The target was YyaB, an uncharacterized protein from Bacillus subtilis.

Target sequence: MVYQTKRDVPVTLMIVFLILLIQADAIVPFVLGNMRVSGWIIFILLTLLNGLIIWSFIDLKYVLKEHHLIIKAGLIKHQIPYENIDKVVQKKKLWSGFRLIGSRHAITIYYQGGWGHAVISPQKSEEFIHKLKEKNSNIIIFTKSK

Starting minibinder sequence: QSIIQRKFISFLKIIMEIPLILFLYMIYDQILYYEEEIRREEERGGPGAEERIRELRERLILIVTIQIPFIILEQIYFEKFIKYLQ

Predicted starting complex, target first:
Amino acid sequence: MVYQTKRDVPVTLMIVFLILLIQADAIVPFVLGNMRVSGWIIFILLTLLNGLIIWSFIDLKYVLKEHHLIIKAGLIKHQIPYENIDKVVQKKKLWSGFRLIGSRHAITIYYQGGWGHAVISPQKSEEFIHKLKEKNSNIIIFTKSK
Amino acid sequence: QSIIQRKFISFLKIIMEIPLILFLYMIYDQILYYEEEIRREEERGGPGAEERIRELRERLILIVTIQIPFIILEQIYFEKFIKYLQ
């Protein structure tokens, strides 16, 4: 079962602006006439970095497998076995942990091992949480009001 | 648990510094390029050499006065963007 990330307009615009800033800086040496090999290498690396950022944001999804949850963004893949998940907190924002989100409206999954918790932003978050509970009935669902 | 949280924050800061390191190296490479070109014009000499050297110095001054502050502003924006995601 695959859940896409929720993407807000402010986060999307900020990512687009960041990509444009990085790419603009990468071309500056060539506008100023510097054709050194080191300049070409840096341009390629920054362009590849931008490509990876774009791919990760477009390919950001949450996959419910039989025995584990996969958080995938392009080349990044993080697996959390359902038996390691202790609780899920809705609408809590944490600075720490593994974070691959496209929205500020997120849920936090607490688990044993790895980073200890993950912040994700699935579409249909209530359905997603319900499916997690089906996979491991011992998961504690906690909704924190603001 | 709190140790893991501190390692994660440190990891994010390192990832955010990679583009900065590349930008600083790029500026250093441009400074070296223009200093080398100025030295070559001084060695060559001849008519118009002073004009070409002045033009190269103006480009070097532009790099220092404009591009470095612009990179600093970009890093401030990047830090604020990360805080917005919290």
């Amino acid at each position: 079962m695959v859940y896409q990330t929720k993407r807000d307009v402010p986060v999307t615009l900020m990512i687009v602006f960041l990509i444009l800033l990085i790419q603009a800086d990468a071309i500056v040496p060539f506008v100023l006439g510097n054709m050194r090999v080191s300049g070409w290498i840096i341009f390629i690396l920054l362009t590849l970095l931008n490509g990876l950022i774009i791919w990760s944001f477009i390919d950001l999804k949450y996959v419910l497998k039989e025995h584990h949850l996969i958080i995938k963004a392009g080349l990044i893949k993080h697996q959390i076995p359902y038996e390691n998940i202790d609780k899920v907190v809705q609408k809590k924002k944490l600075w720490s942990g593994f974070r691959l989100i496209g929205s500020r409206h997120a849920i936090t999954i607490y688990y044993q091992g790895g980073w200890g918790h993950a912040v994700i932003s699935p579409q249909k978050s209530e359905e997603f949480i319900h499916k997690l509970k089906e996979k491991n009935s011992n998961i504690i669902i906690f909704t924190k009001s603001k | 648990q709190s140790i893991i949280q501190r390692k994660f924050i440190s990891f994010l800061k390192i990832i955010m510094e990679i583009p900065l390191i590349l930008f600083l190296y790029m500026i250093y490479d441009q400074i070296l390029y223009y200093e080398e070109e100025i030295r070559r014009e001084e060695e060559r000499g001849g008519p118009g050499a002073e004009e070409r050297i002045r033009e190269l110095r103006e480009r070097l001054i532009l790099i220092v006065t404009i591009q470095i502050p612009f990179i600093i502003l970009e890093q401030i924006y990047f830090e604020k963007f990360i805080k917005y995601l919290q």

All structures and outcomes here were computed by a predictive model, and none has been confirmed by experiment.

The first step combined Y33Q in the binder's first helix with Y84F in its second, and scored below the starting design. One edit removed an aromatic ring and the other only a hydroxyl. Neither design could be placed reliably on the target, so contacts offered no explanation. The starting design remained the template, the best design so far and the basis for the next edit.

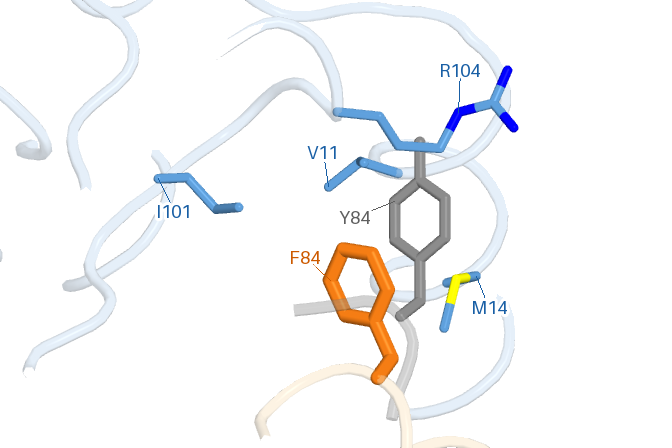
Y84F near target V11, M14, I101 and R104, with the old binder laid onto the new pose, the old side chain gray, the new one orange and target residues blue. Each close-up shows one of several predicted models, with close polar atoms joined by dashes; the discussion ignores those that don't recur across predictions.

Q5L and Y77I together scored level with the template and were not kept. They put an aliphatic side chain on each helix, replacing an amide on the first and an aromatic ring on the second, but the binder's placement stayed uncertain.

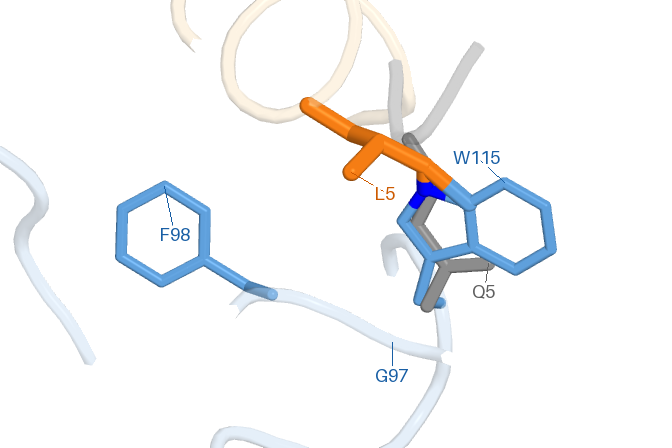
Q5L near target G97, F98 and W115, with the old binder laid onto the new pose.

D29N, in the first helix, was predicted to be harmful. It removed a negative charge while preserving the side chain's size. Without a dependable pose for either design, the loss could not be traced to a contact, and the template kept D29.

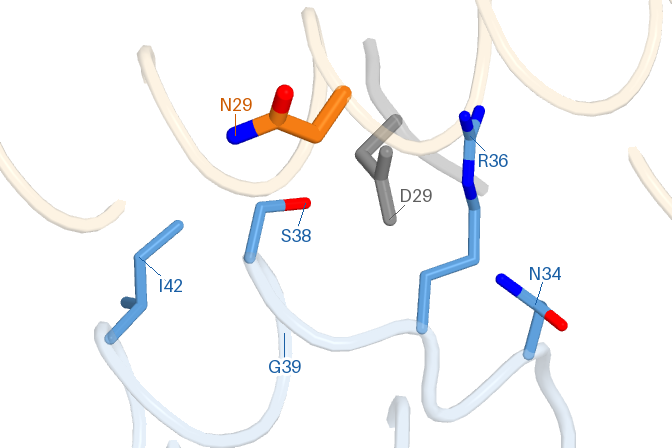
D29N with target N34, R36, S38, G39 and I42.

The next step, I9N, made no appreciable difference in silico. A small amide replaced a hydrophobic side chain early in the first helix and found no consistent partner on the target. The edit was set aside.

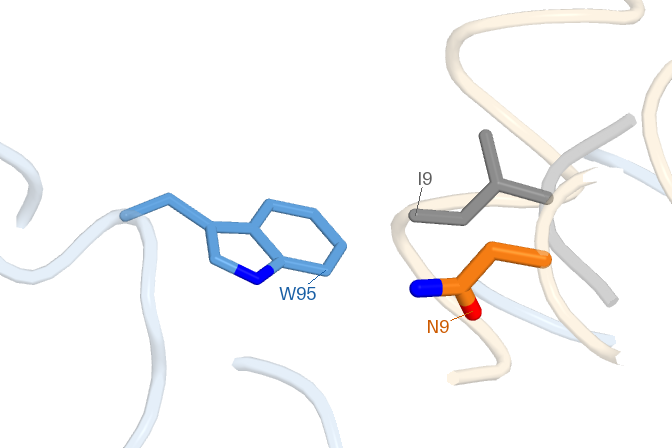
I9N beside target W95.

With Y84I, the design scored below the template. Isoleucine lacks tyrosine's flat ring and hydroxyl, but the pose was too uncertain to show whether either mattered at this end of the second helix. Y84 stayed.

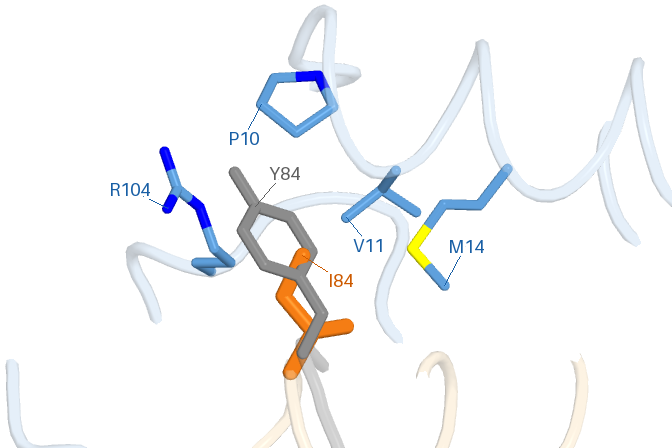
Y84I with target P10, V11, M14 and R104.

I9D and Y34W, both in the first helix, together outperformed the template in silico. The binder now had a defined pose, in which its W34 lay against target G33 and N34 while its D9 only grazed target W95 and S96. A broad indole ring can cover the exposed backbone around a glycine, which may have helped, but the gain could not be assigned to either edit alone. Both entered the template.

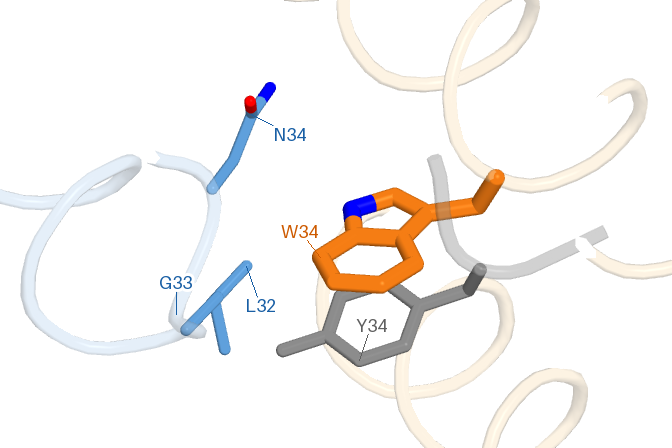
Y34W with target L32, G33 and N34.

D29N, repeated on this new template, was again predicted to diminish binding. Binder D29 had formed a hydrogen bond with target S38, whereas N29 rested against target I42 instead. The neighboring hydrogen bond from binder Q30 to target N34 also disappeared, and new contacts between the binder's N-terminal region and target G114, W115 and G116 did not compensate. A carboxylate is a stronger hydrogen-bond acceptor than an amide, which may explain why D29 was preferred both times. It was retained.

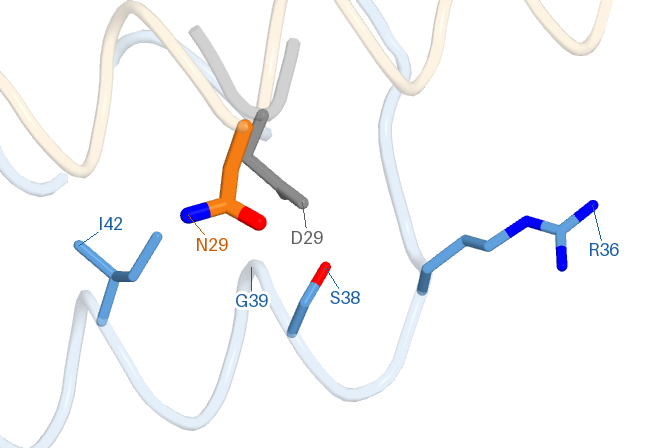
D29N with target R36, S38, G39 and I42.

Y33L scored far below the template and was discarded. Binder Y33, a turn along the first helix from D29, had lain against target N34 and R36; with leucine, the binder no longer had a reliable placement. Aromatic rings offer a flat face to amide and guanidinium groups, so the tyrosine plausibly held this target loop in a way leucine could not. The earlier loss with Y33Q was consistent with that reading, although it involved a second edit.

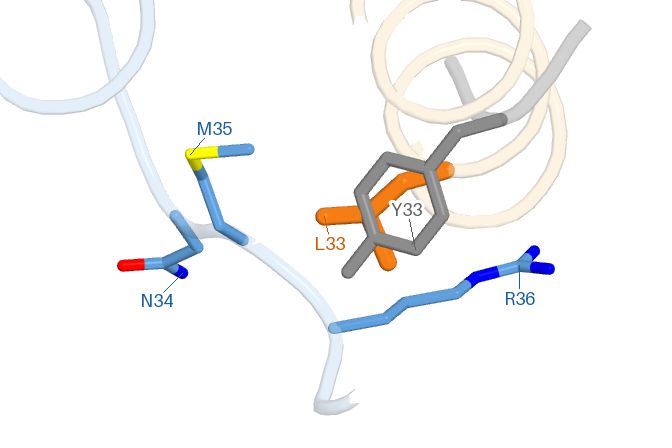
Y33L with target N34, M35 and R36.

The pair D29N and Q30N underperformed in silico. In the template, binder D29 bonded to target S38, while binder Q30 touched target P29 and hydrogen-bonded to target N34. Neutralizing one side chain and shortening the other left the pose uncertain. Because D29N was already unfavorable alone, the step did not establish a separate cost for Q30N. Neither was carried forward.

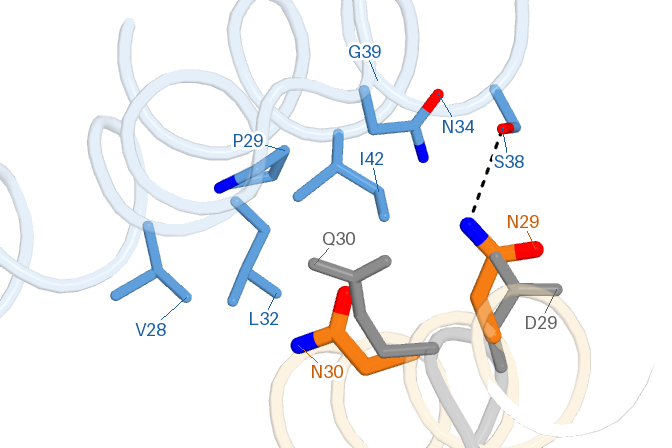
D29N and Q30N with target residues including P29, N34, S38 and I42.

F23Q, in the middle of the first helix, was predicted to boost binding. The phenylalanine had sat against target D25, while glutamine kept that contact and also reached target L46. A polar amide was probably a better neighbor for the carboxylate than a nonpolar ring, and its methylene groups could still meet a leucine. Although binder L62 lost touch with target L32, the edit joined the template.

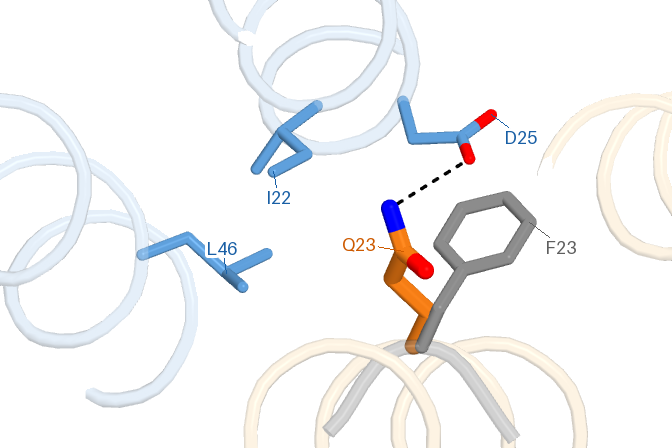
F23Q with target I22, D25 and L46.

One turn away, P19Q scored above the template and was adopted. Binder P19 had contacted target I22 and L49; Q19 contacted I22 and L46, and the pose shifted. Binder I15 gained target L49 and I53, and binder I18 also met L49, while binder F11 left target W115 and binder Q23 left target L46. Proline lacks the backbone NH needed for regular helical hydrogen bonding, so replacing it may have let the first helix settle along this hydrophobic surface.

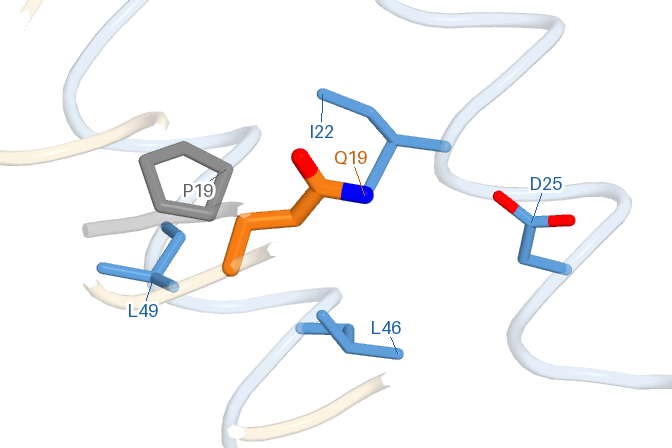
P19Q with target I22, D25, L46 and L49.

The next step paired F8Y in the first helix with Y77H in the second, and was predicted to be helpful. Binder F8 had only brushed target S56 and I76, and Y8 had no lasting contact. H77 did what Y77 had done, lying against target M14, F17 and L18 and hydrogen-bonding to the M14 backbone, so the edited sites explained little. Elsewhere, binder Q67 gained a hydrogen bond to the backbone of target D25 and binder Q23 regained target L46, while binder F70 lost target L21. A small adjustment of the interface may have been responsible, with neither edit separable from the other. Both passed into the template.

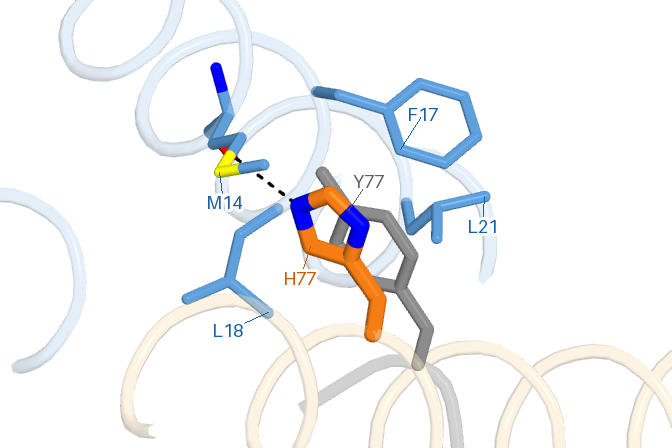
Y77H with target M14, F17, L18 and L21.

M16V was predicted to be harmless but brought no gain. The long first-helix methionine had reached target L18 and I22, whereas valine only skimmed L18. Contacts also rearranged near both ends of the binder, including a new one from its Q5 to target S96. Methionine's reach appeared dispensable, but the template was left as it was.

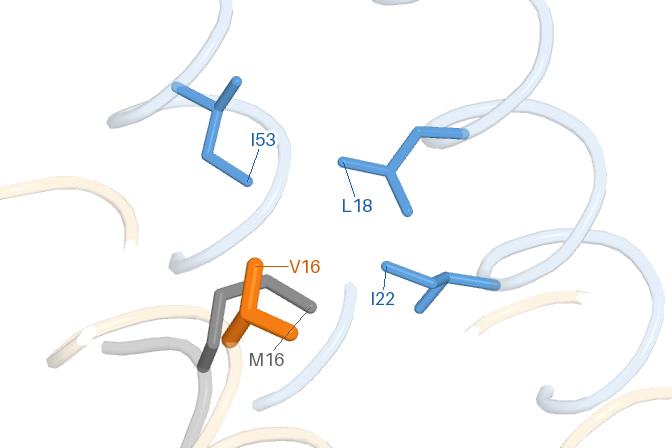
M16V with target L18, I22 and I53.

W34M scored about the same as the template and was not kept. Tryptophan had covered target L32, G33 and N34, while methionine made only glancing contact with N34. The indole was thus apparently not essential by this stage, a further reason not to credit it alone for the earlier gain from I9D and Y34W.

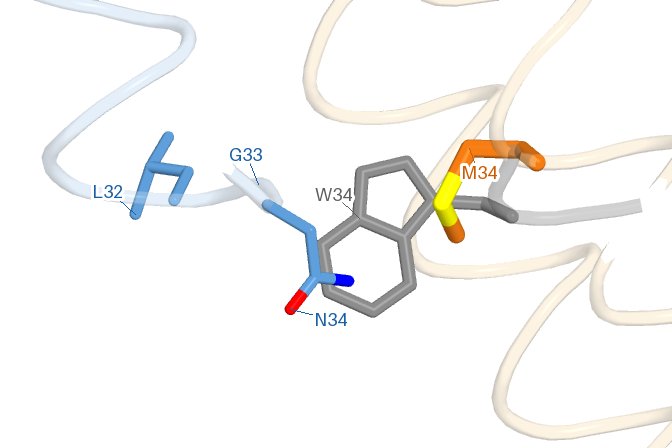
W34M with target L32, G33 and N34.

Q23R left predicted binding essentially unchanged. Binder Q23 had hydrogen-bonded to target D25 and touched target L46. Arginine formed a salt bridge with D25, kept L46 and added target I22, while the bond from binder Q30 to target N34 was lost. The cost of desolvating and ordering a long charged side chain may have offset the ion pair. Either polar residue seemed to suit the site, and Q23 stayed.

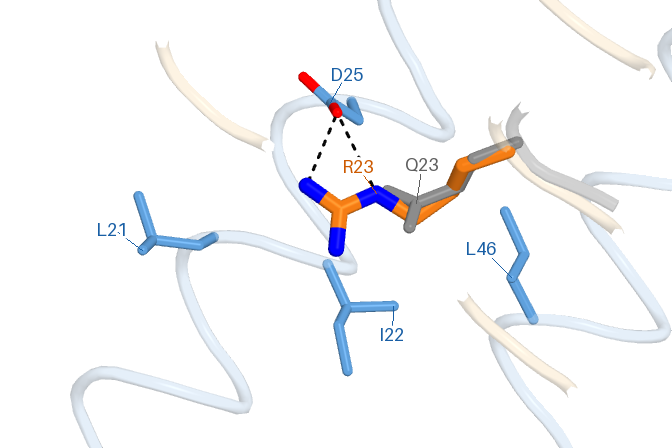
Q23R with target L21, I22, D25 and L46.

In the second helix, E74V performed on a par with the template in silico. Glutamate had contacted target L21 and I22 and made a modelled hydrogen bond to the I22 backbone, but it also placed a negative charge near target D25. Valine kept both nonpolar contacts and gave up the bond along with the repulsion, effects that may have cancelled. The template kept E74.

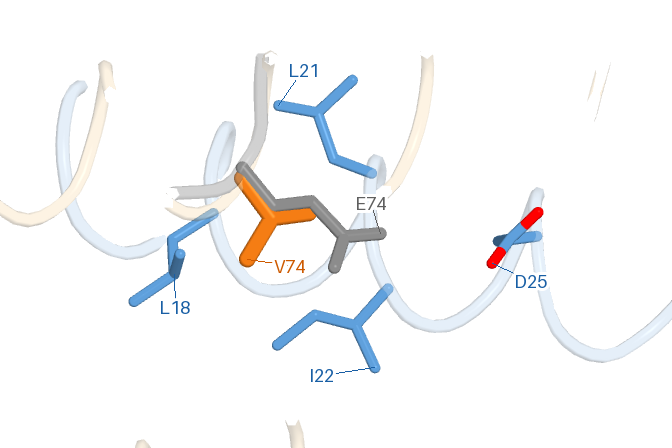
E74V with target L18, L21, I22 and D25.

K7W and Q67V, one on each helix, were together predicted to be harmless, with no net benefit. Binder K7 had lacked a regular partner, and W7 reached target W95 and S96. Binder V67 kept target V28 but lost glutamine's contact with target D25, including the hydrogen bond to its backbone. A gain could have balanced a loss, or both could have mattered little. Neither edit was adopted.

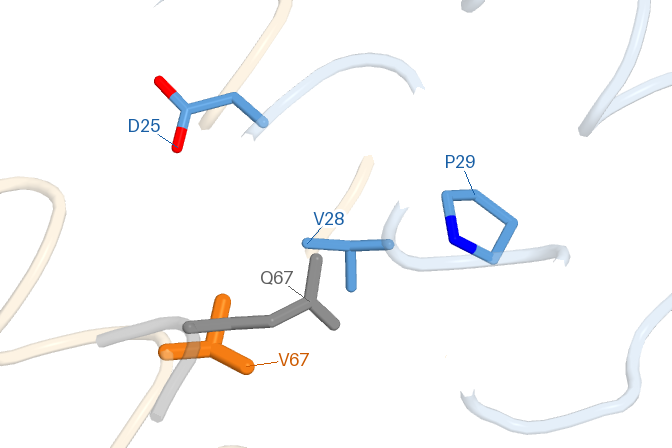
Q67V with target D25, V28 and P29.

D9I, which restored the starting residue, scored level with the template. Aspartate had been at the fringe of target S96, G97 and R99, and isoleucine made no persistent contact. Together with the neutral I9N step, this suggested that binder position 9 contributed little directly. D9 remained.

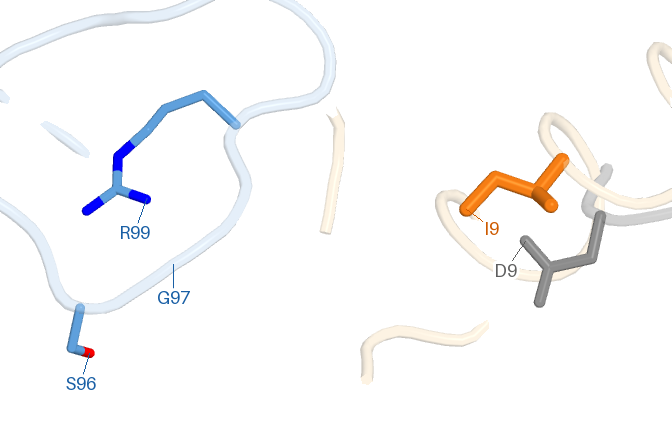
D9I with target S96, G97 and R99.

S2F, in the binder's N-terminal loop, was predicted neither to boost nor to diminish binding. Serine had no stable contact, while phenylalanine lay against target W115 and G116. Nearby binder I4 and Q5 also gained contacts, but binder Y84 lost target P10 and its backbone hydrogen bond with target R104. Contact at one terminus seemed to have been traded for contact at the other, and the edit was not kept.

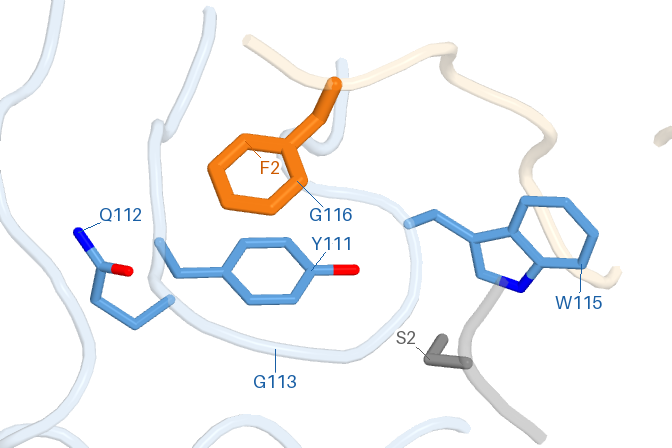
S2F near target Y111, Q112, G113, W115 and G116, with the old binder laid onto the new pose.

The best design overall was the template carrying F8Y, I9D, P19Q, F23Q, Y34W and Y77H. It scored far above the starting design, and its interface was predicted with moderate confidence.

Final sequence: QSIIQRKYDSFLKIIMEIQLILQLYMIYDQILYWEEEIRREEERGGPGAEERIRELRERLILIVTIQIPFIILEQIHFEKFIKYLQ

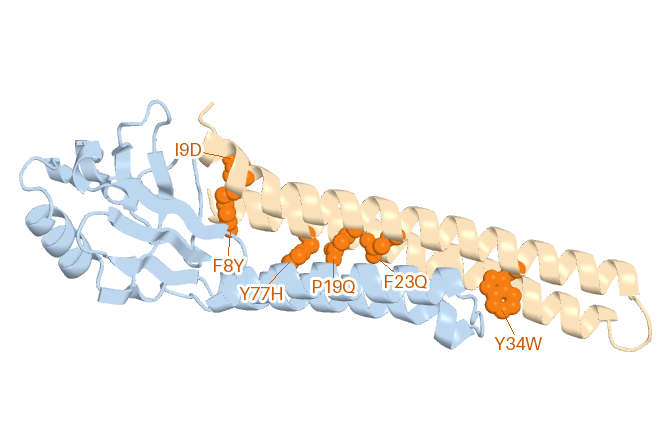
The whole final complex, with the target pale blue, the binder pale orange and side chains that differ from the start as orange spheres.

Overall, the predictions favored two binder helices presenting largely hydrophobic faces to the target's helices. On the first, L12, I15, I18, L22 and Y25 covered the target strip of I42, L45, L46, L49 and I53. On the second, F70, L73, H77, F81 and Y84 followed the target from D25 back to P10. Most of these positions were never varied, so their roles rested on the modelled structure alone. Histidine and tyrosine made the same contacts at binder position 77, and both early designs that replaced Y84 scored lower.

The clearest preferences lay beside target N34, R36 and S38. There the predictions favored tyrosine at binder position 33 and aspartate at 29, which in the final model bonded to S38 and formed a salt bridge with R36. Mid-helix, they favored glutamine over proline at binder position 19, where it ended up hydrogen-bonded to target N50, and a polar donor, glutamine or arginine, at position 23 opposite target D25.

The choices to avoid, by these predictions, were leucine at binder position 33, asparagine at 29, proline at 19 and phenylalanine at 23. Binder positions 9, 16, 34 and 74 tolerated the single edits tried, and designs with an added aromatic residue at position 2 or 7 made new contacts without a predicted gain in binding.